# Engineering an antibody Fv against Synchytrium late endosomal/lysosomal adaptor and MAPK and MTOR activator 5

Target sequence: MEKDLTSALDALANTPKVKGVIAVDSQGLPLGHRGSAEASASPLFESISSKATKIVSQISNGTGLDVLITVESDMQTLYIQRNTDVTIGIYKASQ

Starting Fv, numbered sequentially along each chain: VH: QVQLQESGAEVMKPGASVKISCKATGYISTDDYTEWMKQRPGGGLEYIGEIDLESGKTYYNEKFKGKATFTADTSSNTAYMQLSSLTSEDSAVYYCARWFSREQYWGQGTTLTVSS VL: DIELTQSPATLSVTPGDSVSLSCRASQSLYRQLHWYQQKSHEPPRLLIKYASELQSGIPSRFSGSGSGTDFTLSINSVETEDFGMYFCGQDHIGPPTFGGGTKLEIK

The predicted pose of the binder on its target:
């Protein structure tokens, strides 16, 4: 279980242009991180993910759709995706 | 405007090594990556890997680990790819490319011929 | 690695025709798919980035659509300069990969 998460984080971190990766549980606690991602940001990732899911569910009548949140800046693009129990954040260099 | 200039065509013998350069001119961000691609005659494109010119951080496609080595000279805005232990399978056109401000630019290509 | 399958392998058309080229991915790319044109003895040229965004300097007769696993490049009213090879490429997760290409040729 810990080994499966470790392998997933390593695979994501070994993607070109990925600067950092973080996994967060449903309570906002860090499950692991790589690169430029800091464990101290884990509550923010959970908060952003849960709030975005709430907004989308109001629009789509609450059906379980896959939601990808992107935050674009001049230097990096942040990708946030939630699976039932886990939120993944990926910091990727902007192109 | 951004331009990528690669070094000239090479004819090499099996077992040798070659170093291909890719120099960027024009407006360039310091956080840009130089990507390398291989195209065999009549074939599709293969991604070899990339280097962040500022940090020197590299990524290699597993297929090319041990074959390709990337270096960079930030003062000249030049990326290098060395191919080692050449075989006929390395005969191809090699391209460098860079993304800048959501646009992509390609070098003109370097033809490598490996023959006995 | 993510596989990209392009179809058809060859399209023969007359200038002025409108065409669509298909690219299918072995797993979801989100919108991380790009379209390239390559003419004989030239490097590839980016046409469409992120599935649907037009690269600067590319004519508006080119457009891209799709997300996930199914993507389409459309050319409205093909011009003589449009003949050549077209590749899709992805840079989502793992190493970037390219499709095998579609040849657009004059009928």
């Amino acid at each position: 279980m810990e080994k499966d998460l470790t392998s997933a984080l390593d695979a994501l971190a070994n993607t070109p242009k990925v600067k950092g990766v973080i996994a967060v549980d449903s309570q906002g606690l860090p499950l692991g991180h790589r690169g430029s991602a800091e464990a101290s940001a884990s509550p923010l990732f959970e908060s952003i993910s849960s709030k975005a899911t709430k907004i989308v569910s109001q629009i789509s009548n609450g059906t379980g759709l896959d939601v990808l949140i992107t935050v674009e800046s001049d230097m990096q693009t942040l990708y946030i995706q939630r699976n039932t129990d886990v939120t993944i954040g990926i910091y990727k260099a902007s192109q | 405007q951004v331009q990528l200039q690669e070094s000239g065509a090479e004819v090499m013998k099996p077992g040798a090594s070659v170093k291909i350069s890719c120099k960027a001119t024009g407006y360039i961000s310091t956080d840009d990556y130089t990507e390398w691609m291989k195209q065999r005659p009549g074939g599709g494109l293969e991604y070899i890997g990339e280097i962040d010119l500022e940090s020197g951080k590299t990524y290699y496609n597993e297929k090319f680990k041990g074959k390709a080595t990337f270096t960079a000279d930030t003062s000249s805005n030049t990326a290098y790819m060395q191919l080692s232990s050449l075989t006929s399978e390395d005969s191809a056109v090699y391209y460098c490319a860079r993304w800048f401000s959501r646009e992509q630019y390609w070098g003109q290509g370097t033809t490598l011929t490996v023959s006995s | 690695d993510i596989e990209l399958t392009q179809s058809p392998a060859t399209l023969s058309v007359t200038p002025g025709d409108s065409v669509s080229l298909s690219c299918r991915a072995s797993q979801s790319l989100y919108r991380q798919l790009h379209w390239y044109q390559q003419k004989s003895h030239e490097p590839p040229r980016l046409l469409i980035k992120y599935a649907s965004e037009l690269q600067s300097g590319i004519p508006s007769r080119f457009s891209g659509s799709g997300s996930g696993t199914d993507f389409t490049l459309s050319i409205n009213s093909v011009e003589t300069e449009d003949f050549g090879m077209y590749f899709c490429g992805q840079d989502h997760i793992g190493p970037p990969t390219f499709g095998g290409g579609t040849k657009l040729e004059i009928k």

All structures and binding outcomes described here come from computation, and none has been measured.

## Step 1: VH Y59V and VL G94L

Together, VH Y59V and VL G94L are predicted to destabilize the complex. In the starting design, VH Tyr59 in CDR-H2 lies against target Asn14, Thr15 and Pro16, while the backbone of VL Gly94 in CDR-L3 hydrogen-bonds to target Thr15. The variant cannot be placed reliably, so its contacts are unknown. Valine may cover too little of this loop, or leucine may crowd it.

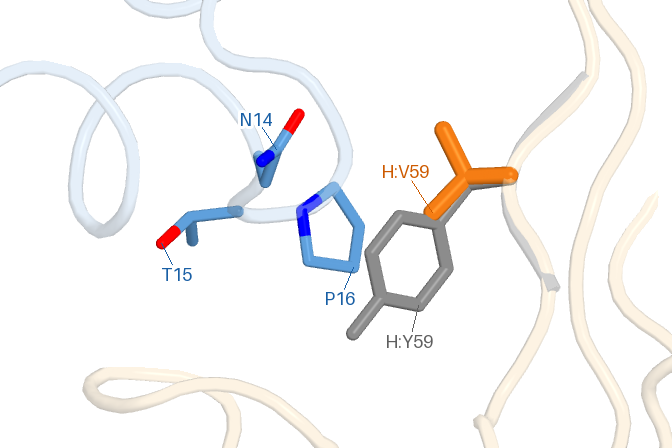
VH Y59V overlaid on the earlier pose near target Asn14, Thr15 and Pro16, with the old side chain gray, the new one orange and target residues blue. Only one of the repeated predictions is pictured each time, with dashes for its possible hydrogen bonds; some don't hold up in repeat predictions, and the text doesn't count them.

## Step 2: VH Y59M

With VH Y59M alone, predicted binding is reduced, and the binding mode is again uncertain. Methionine is large and hydrophobic, but flexible. The result suggests that the target loop around Pro16 prefers the flat, rigid face of tyrosine, a common partner for proline.

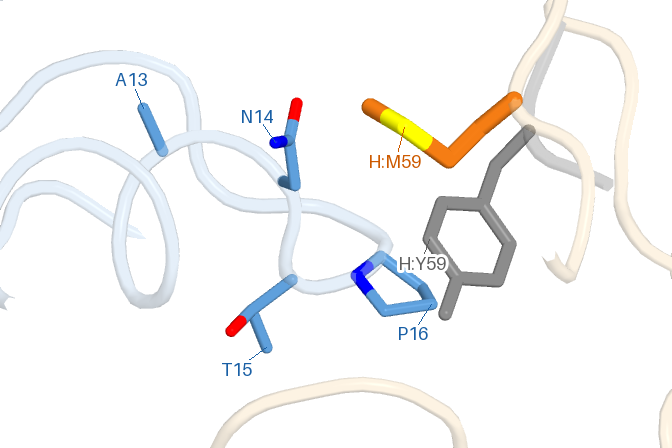
VH Y59M beside target Ala13, Asn14, Thr15 and Pro16.

## Step 3: VH Y33V, VL D91F and VL G94I

The combination of VH Y33V, VL D91F and VL G94I ranks lower than the running best. VH Tyr33 in CDR-H1 touches target Lys17 and Ala93 and hydrogen-bonds to Lys19. VL Asp91 in CDR-L3 makes a hydrogen bond to target Gln95 and a backbone one to Lys92. No dependable pose emerges. Three hydrophobic replacements may suit this polar surface poorly, but their effects cannot be separated.

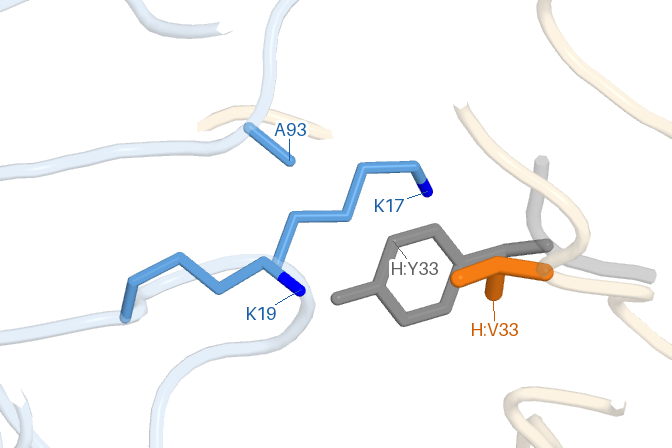
VH Y33V overlaid on the earlier pose near target Lys17, Lys19 and Ala93.

## Step 4: VL Y30K

VL Y30K leaves predicted binding essentially unchanged. Tyr30 in CDR-L1 rests on target Leu68 and Thr70, whereas the lysine finds no lasting partner. The Fv shifts, losing some contacts, including the bond from VH Tyr33 to target Lys19, and gaining hydrogen bonds to the backbone of target Lys17 and Val18. These changes may offset one another. Tyr30 stays.

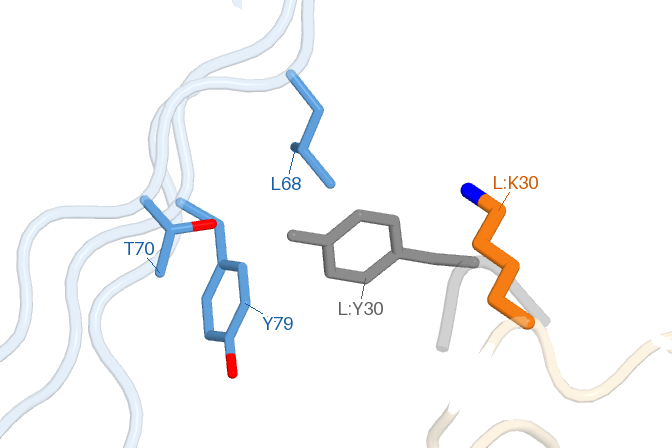
VL Y30K near target Leu68, Thr70 and Tyr79.

## Step 5: VH R102Y

After VH R102Y, the design ranks about level with the running best. Arg102 in CDR-H3 only grazes target Glu72 and Gln95. The tyrosine lies against target Gln95, and the two backbones form a hydrogen bond. These added contacts bring no clear predicted gain, so arginine is retained.

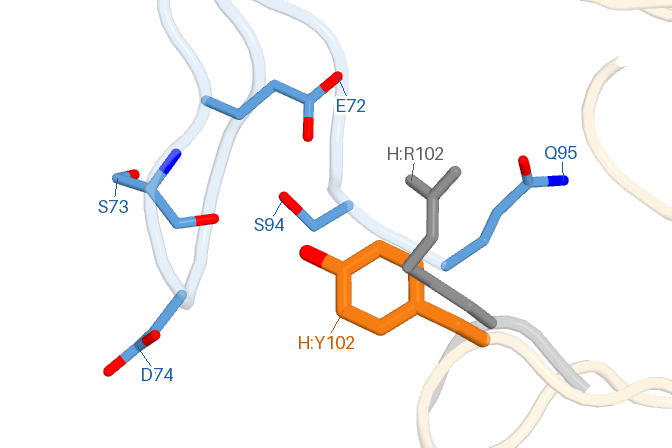
VH R102Y near target Glu72, Ser94 and Gln95.

## Step 6: VH E35K

VH E35K is predicted to destabilize the complex. Glu35 in CDR-H1 forms a salt bridge with target Lys17, and the variant has no well-defined pose. Charge reversal is the likely cause, since it replaces an attractive pair with two neighboring positive groups.

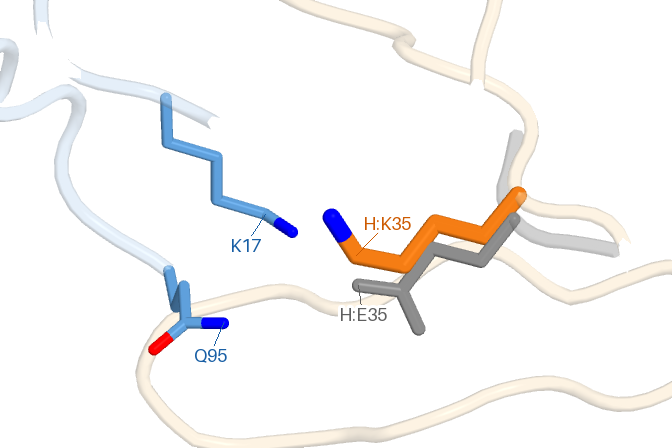
VH E35K overlaid on the earlier pose near target Lys17 and Gln95.

## Step 7: VH E35Y, VH E50V and VL G94Y

Predicted binding is reduced when VH E35Y, VH E50V and VL G94Y are combined. VH Glu50 in CDR-H2 touches target Pro16 and supplies a second salt bridge to Lys17, so these edits remove both acidic partners of that lysine. This could explain why the model cannot settle on a pose, although added bulk at VL position 94 may contribute.

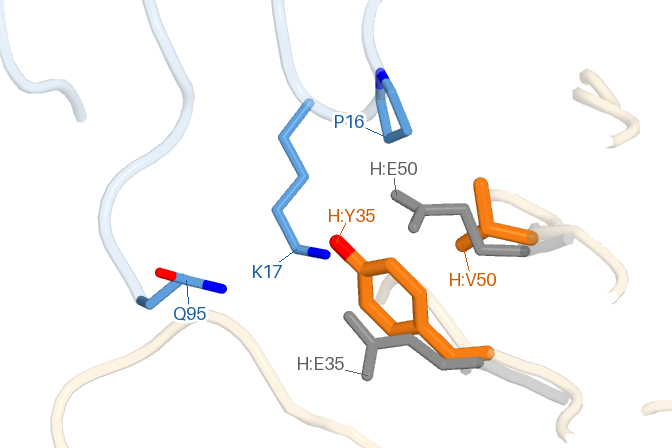
VH E50V and E35Y overlaid on the earlier pose near target Pro16, Lys17 and Gln95.

## Step 8: VH Y33K and VH S101G

The pair VH Y33K and VH S101G ranks lower, and its placement on the target is uncertain. Lysine at VH position 33 would bring positive charge close to target Lys17 and Lys19. VH Ser101 has no stable target contact, but glycine could loosen CDR-H3. Either effect might account for the result.

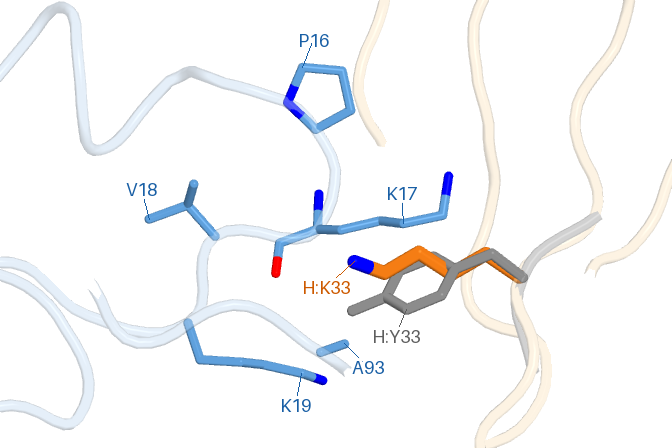
VH Y33K overlaid on the earlier pose near target Lys17, Lys19 and Ala93.

## Step 9: VH D31E and VL D91Q

VH D31E with VL D91Q makes little difference to predicted binding. In CDR-H1, Asp31 just brushes target Met75, and glutamate similarly brushes Met75 and Ser94. VL Gln91 keeps the backbone hydrogen bond to target Lys92 but loses the bond to Gln95. As the pose shifts, VL Tyr30 trades target Thr70 for Gln81, and VL Gln32 reaches target Leu68. Neither edit is kept.

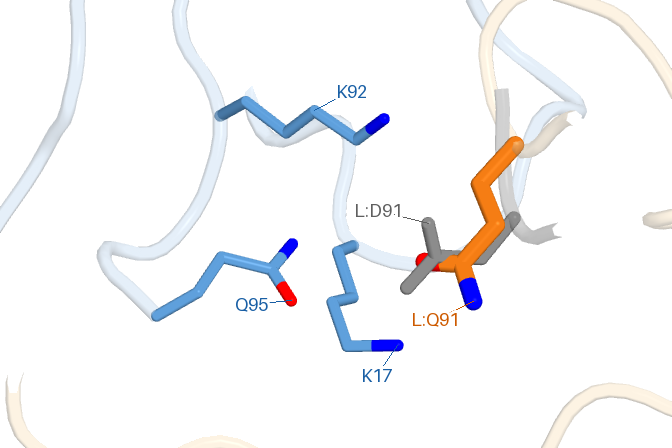
VL D91Q near target Lys17, Lys92 and Gln95.

## Step 10: VH Y33S

Predicted binding is about the same with VH Y33S. Serine gives up the tyrosine's contacts with target Lys17, Lys19 and Ala93 and makes no persistent ones of its own. The ring therefore appears dispensable here, despite its many neighbors. With no gain, the starting design remains the running best.

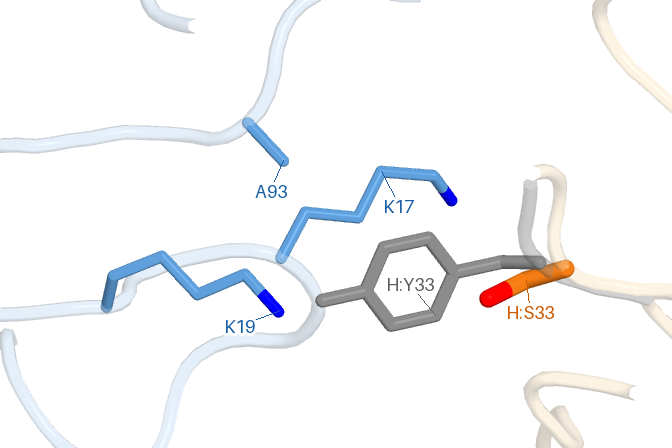
VH Y33S near target Lys17, Lys19 and Ala93.

## Step 11: VH Y33Q and VH R102S

Combining VH Y33Q with VH R102S is predicted to destabilize the complex, and no reliable pose is found. Each position has tolerated a different single edit, so losing the original contacts is an incomplete explanation. The cause could be either new side chain or their combination.

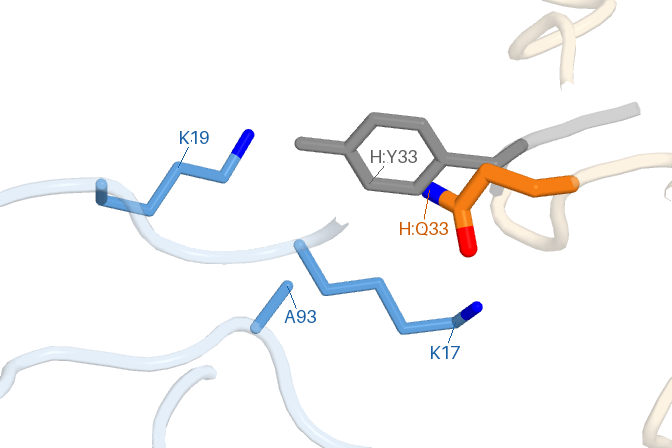
VH Y33Q overlaid on the earlier pose near target Lys17, Lys19 and Ala93.

## Step 12: VH D31Q

With VH D31Q, predicted binding is improved. Where aspartate only skims target Met75, glutamine hydrogen-bonds to that residue's backbone and touches target Ala93. Glutamate, of similar length, made no such bond in step 9, albeit alongside another edit. This suggests that the neutral amide, which can donate hydrogen bonds, matters beyond reach alone. The variant becomes the running best.

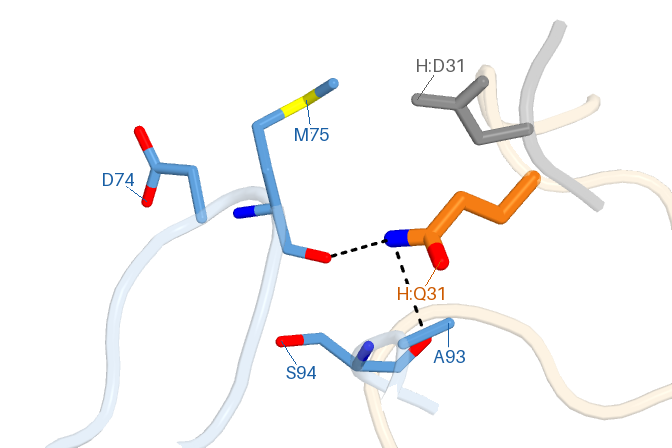
VH D31Q near target Asp74, Met75, Ala93 and Ser94.

## Step 13: VH E35L, VH S101D and VL Y30H

The design carrying VH E35L, VH S101D and VL Y30H ranks far lower than the running best and has no trustworthy pose. Beforehand, VH Glu35 pairs with target Lys17, VH Ser101 lightly touches target Gln95, and VL Tyr30 covers target Leu68. Loss of the salt bridge is a plausible cause, consistent with steps 6 and 7, but the other edits may share responsibility.

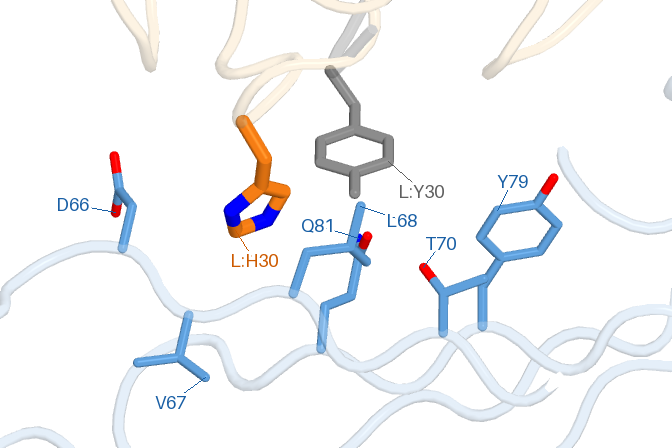
VL Y30H near target Asp66, Val67, Leu68 and Gln81.

## Step 14: VH W99F and VL H92F

VH W99F and VL H92F together are predicted to stabilize the complex. In CDR-H3, Phe99 preserves tryptophan's contact with target Gln95. In CDR-L3, His92 makes only glancing contact with target Thr15 and Lys92, whereas Phe92 sits against target Leu68 and Tyr79, a surface suited to a nonpolar ring.

Elsewhere, VH Glu50 gains a hydrogen bond to the target Lys17 backbone, VH Arg102 meets target Gln95, and VL Tyr30 hydrogen-bonds to target Asp66. The new hydrophobic contact may explain the gain, but neither edit is tested alone. Both join the running best.

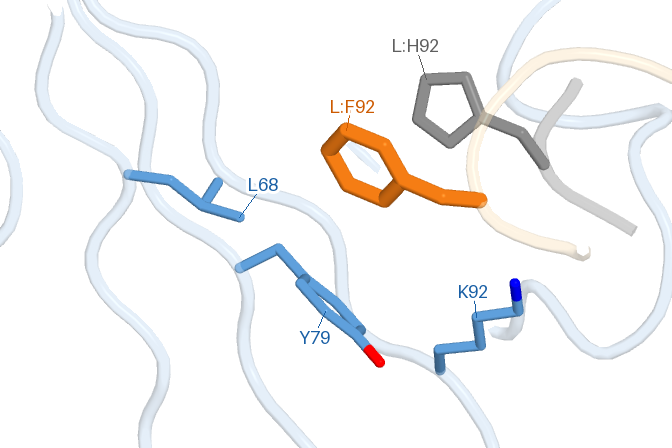
VL H92F near target Leu68, Tyr79 and Lys92.

## Step 15: VH Y33H, VL Y50H and VL D91N

With VH Y33H, VL Y50H and VL D91N, the design ranks far higher. VH His33 retains the tyrosine's contact with target Lys17 and its hydrogen bond to Lys19. In CDR-L2, Tyr50 by now only skims target Tyr79, and His50 only skims target Glu72. VL Asn91 preserves both hydrogen bonds of aspartate and also nestles against target Gln95, while VH Glu50 loses its bond to the target Lys17 backbone.

These modest changes do not explain so large a predicted gain, and no single edit can be credited. All three are carried forward.

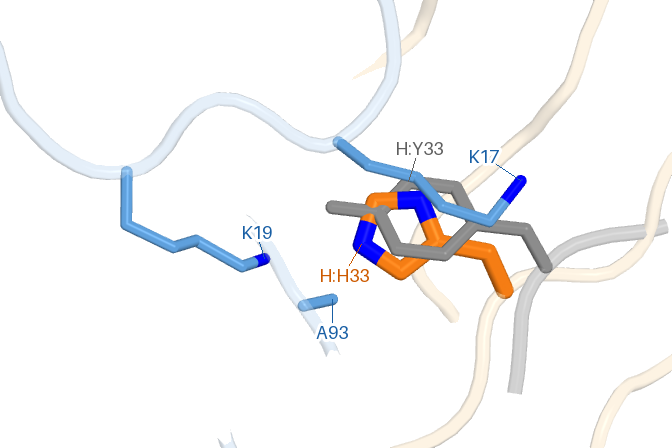
VH Y33H near target Lys17, Lys19 and Ala93.

## The resulting design

The best design overall combines VH D31Q, Y33H and W99F with VL Y50H, D91N and H92F. It ranks far higher than the start, and its interface is predicted with confidence.

Final sequence: VH: QVQLQESGAEVMKPGASVKISCKATGYISTQDHTEWMKQRPGGGLEYIGEIDLESGKTYYNEKFKGKATFTADTSSNTAYMQLSSLTSEDSAVYYCARFFSREQYWGQGTTLTVSS VL: DIELTQSPATLSVTPGDSVSLSCRASQSLYRQLHWYQQKSHEPPRLLIKHASELQSGIPSRFSGSGSGTDFTLSINSVETEDFGMYFCGQNFIGPPTFGGGTKLEIK

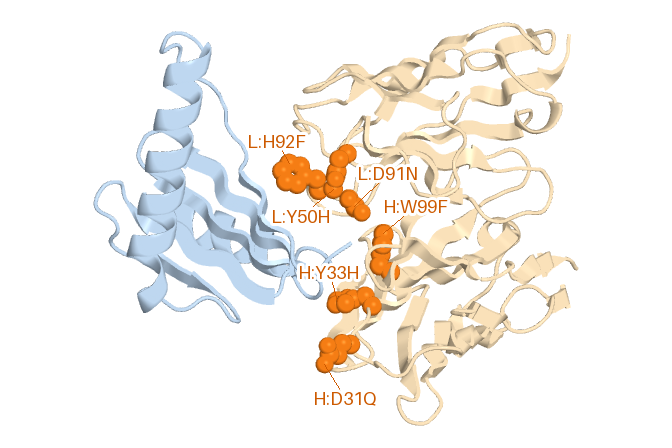
The whole final complex, with the target pale blue, the Fv pale orange and side chains that differ from the start as orange spheres.

## What the target wants from a binder

The predictions favor acidic partners for the target's lysines. VH Glu35 and Glu50 pair with Lys17, while VH Asp52 and His33 engage Lys19. Every variant lacking Glu35 ranks lower. Position 33 is more permissive, accepting serine as well as a ring.

Aromatic side chains are favored on two patches: VH Tyr59 and Tyr47 at the target's Pro16 loop, and VL Phe92 and Tyr30 around target Leu68, although Tyr30 is replaceable. Target Gln95 is surrounded by VH Phe99, VH Arg102, VL Lys49 and VL Asn91, and that arginine also pairs with target Glu72. Neutral amides suit VL position 91, as asparagine, and VH position 31, where glutamine still touches target Met75 in the final model, though without its earlier hydrogen bond.

The predictions argue against positive charge beside target Lys17 and against removing the ring at VH position 59. Bulky replacements for VL Gly94 also merit caution, although they appear only in combination with other edits.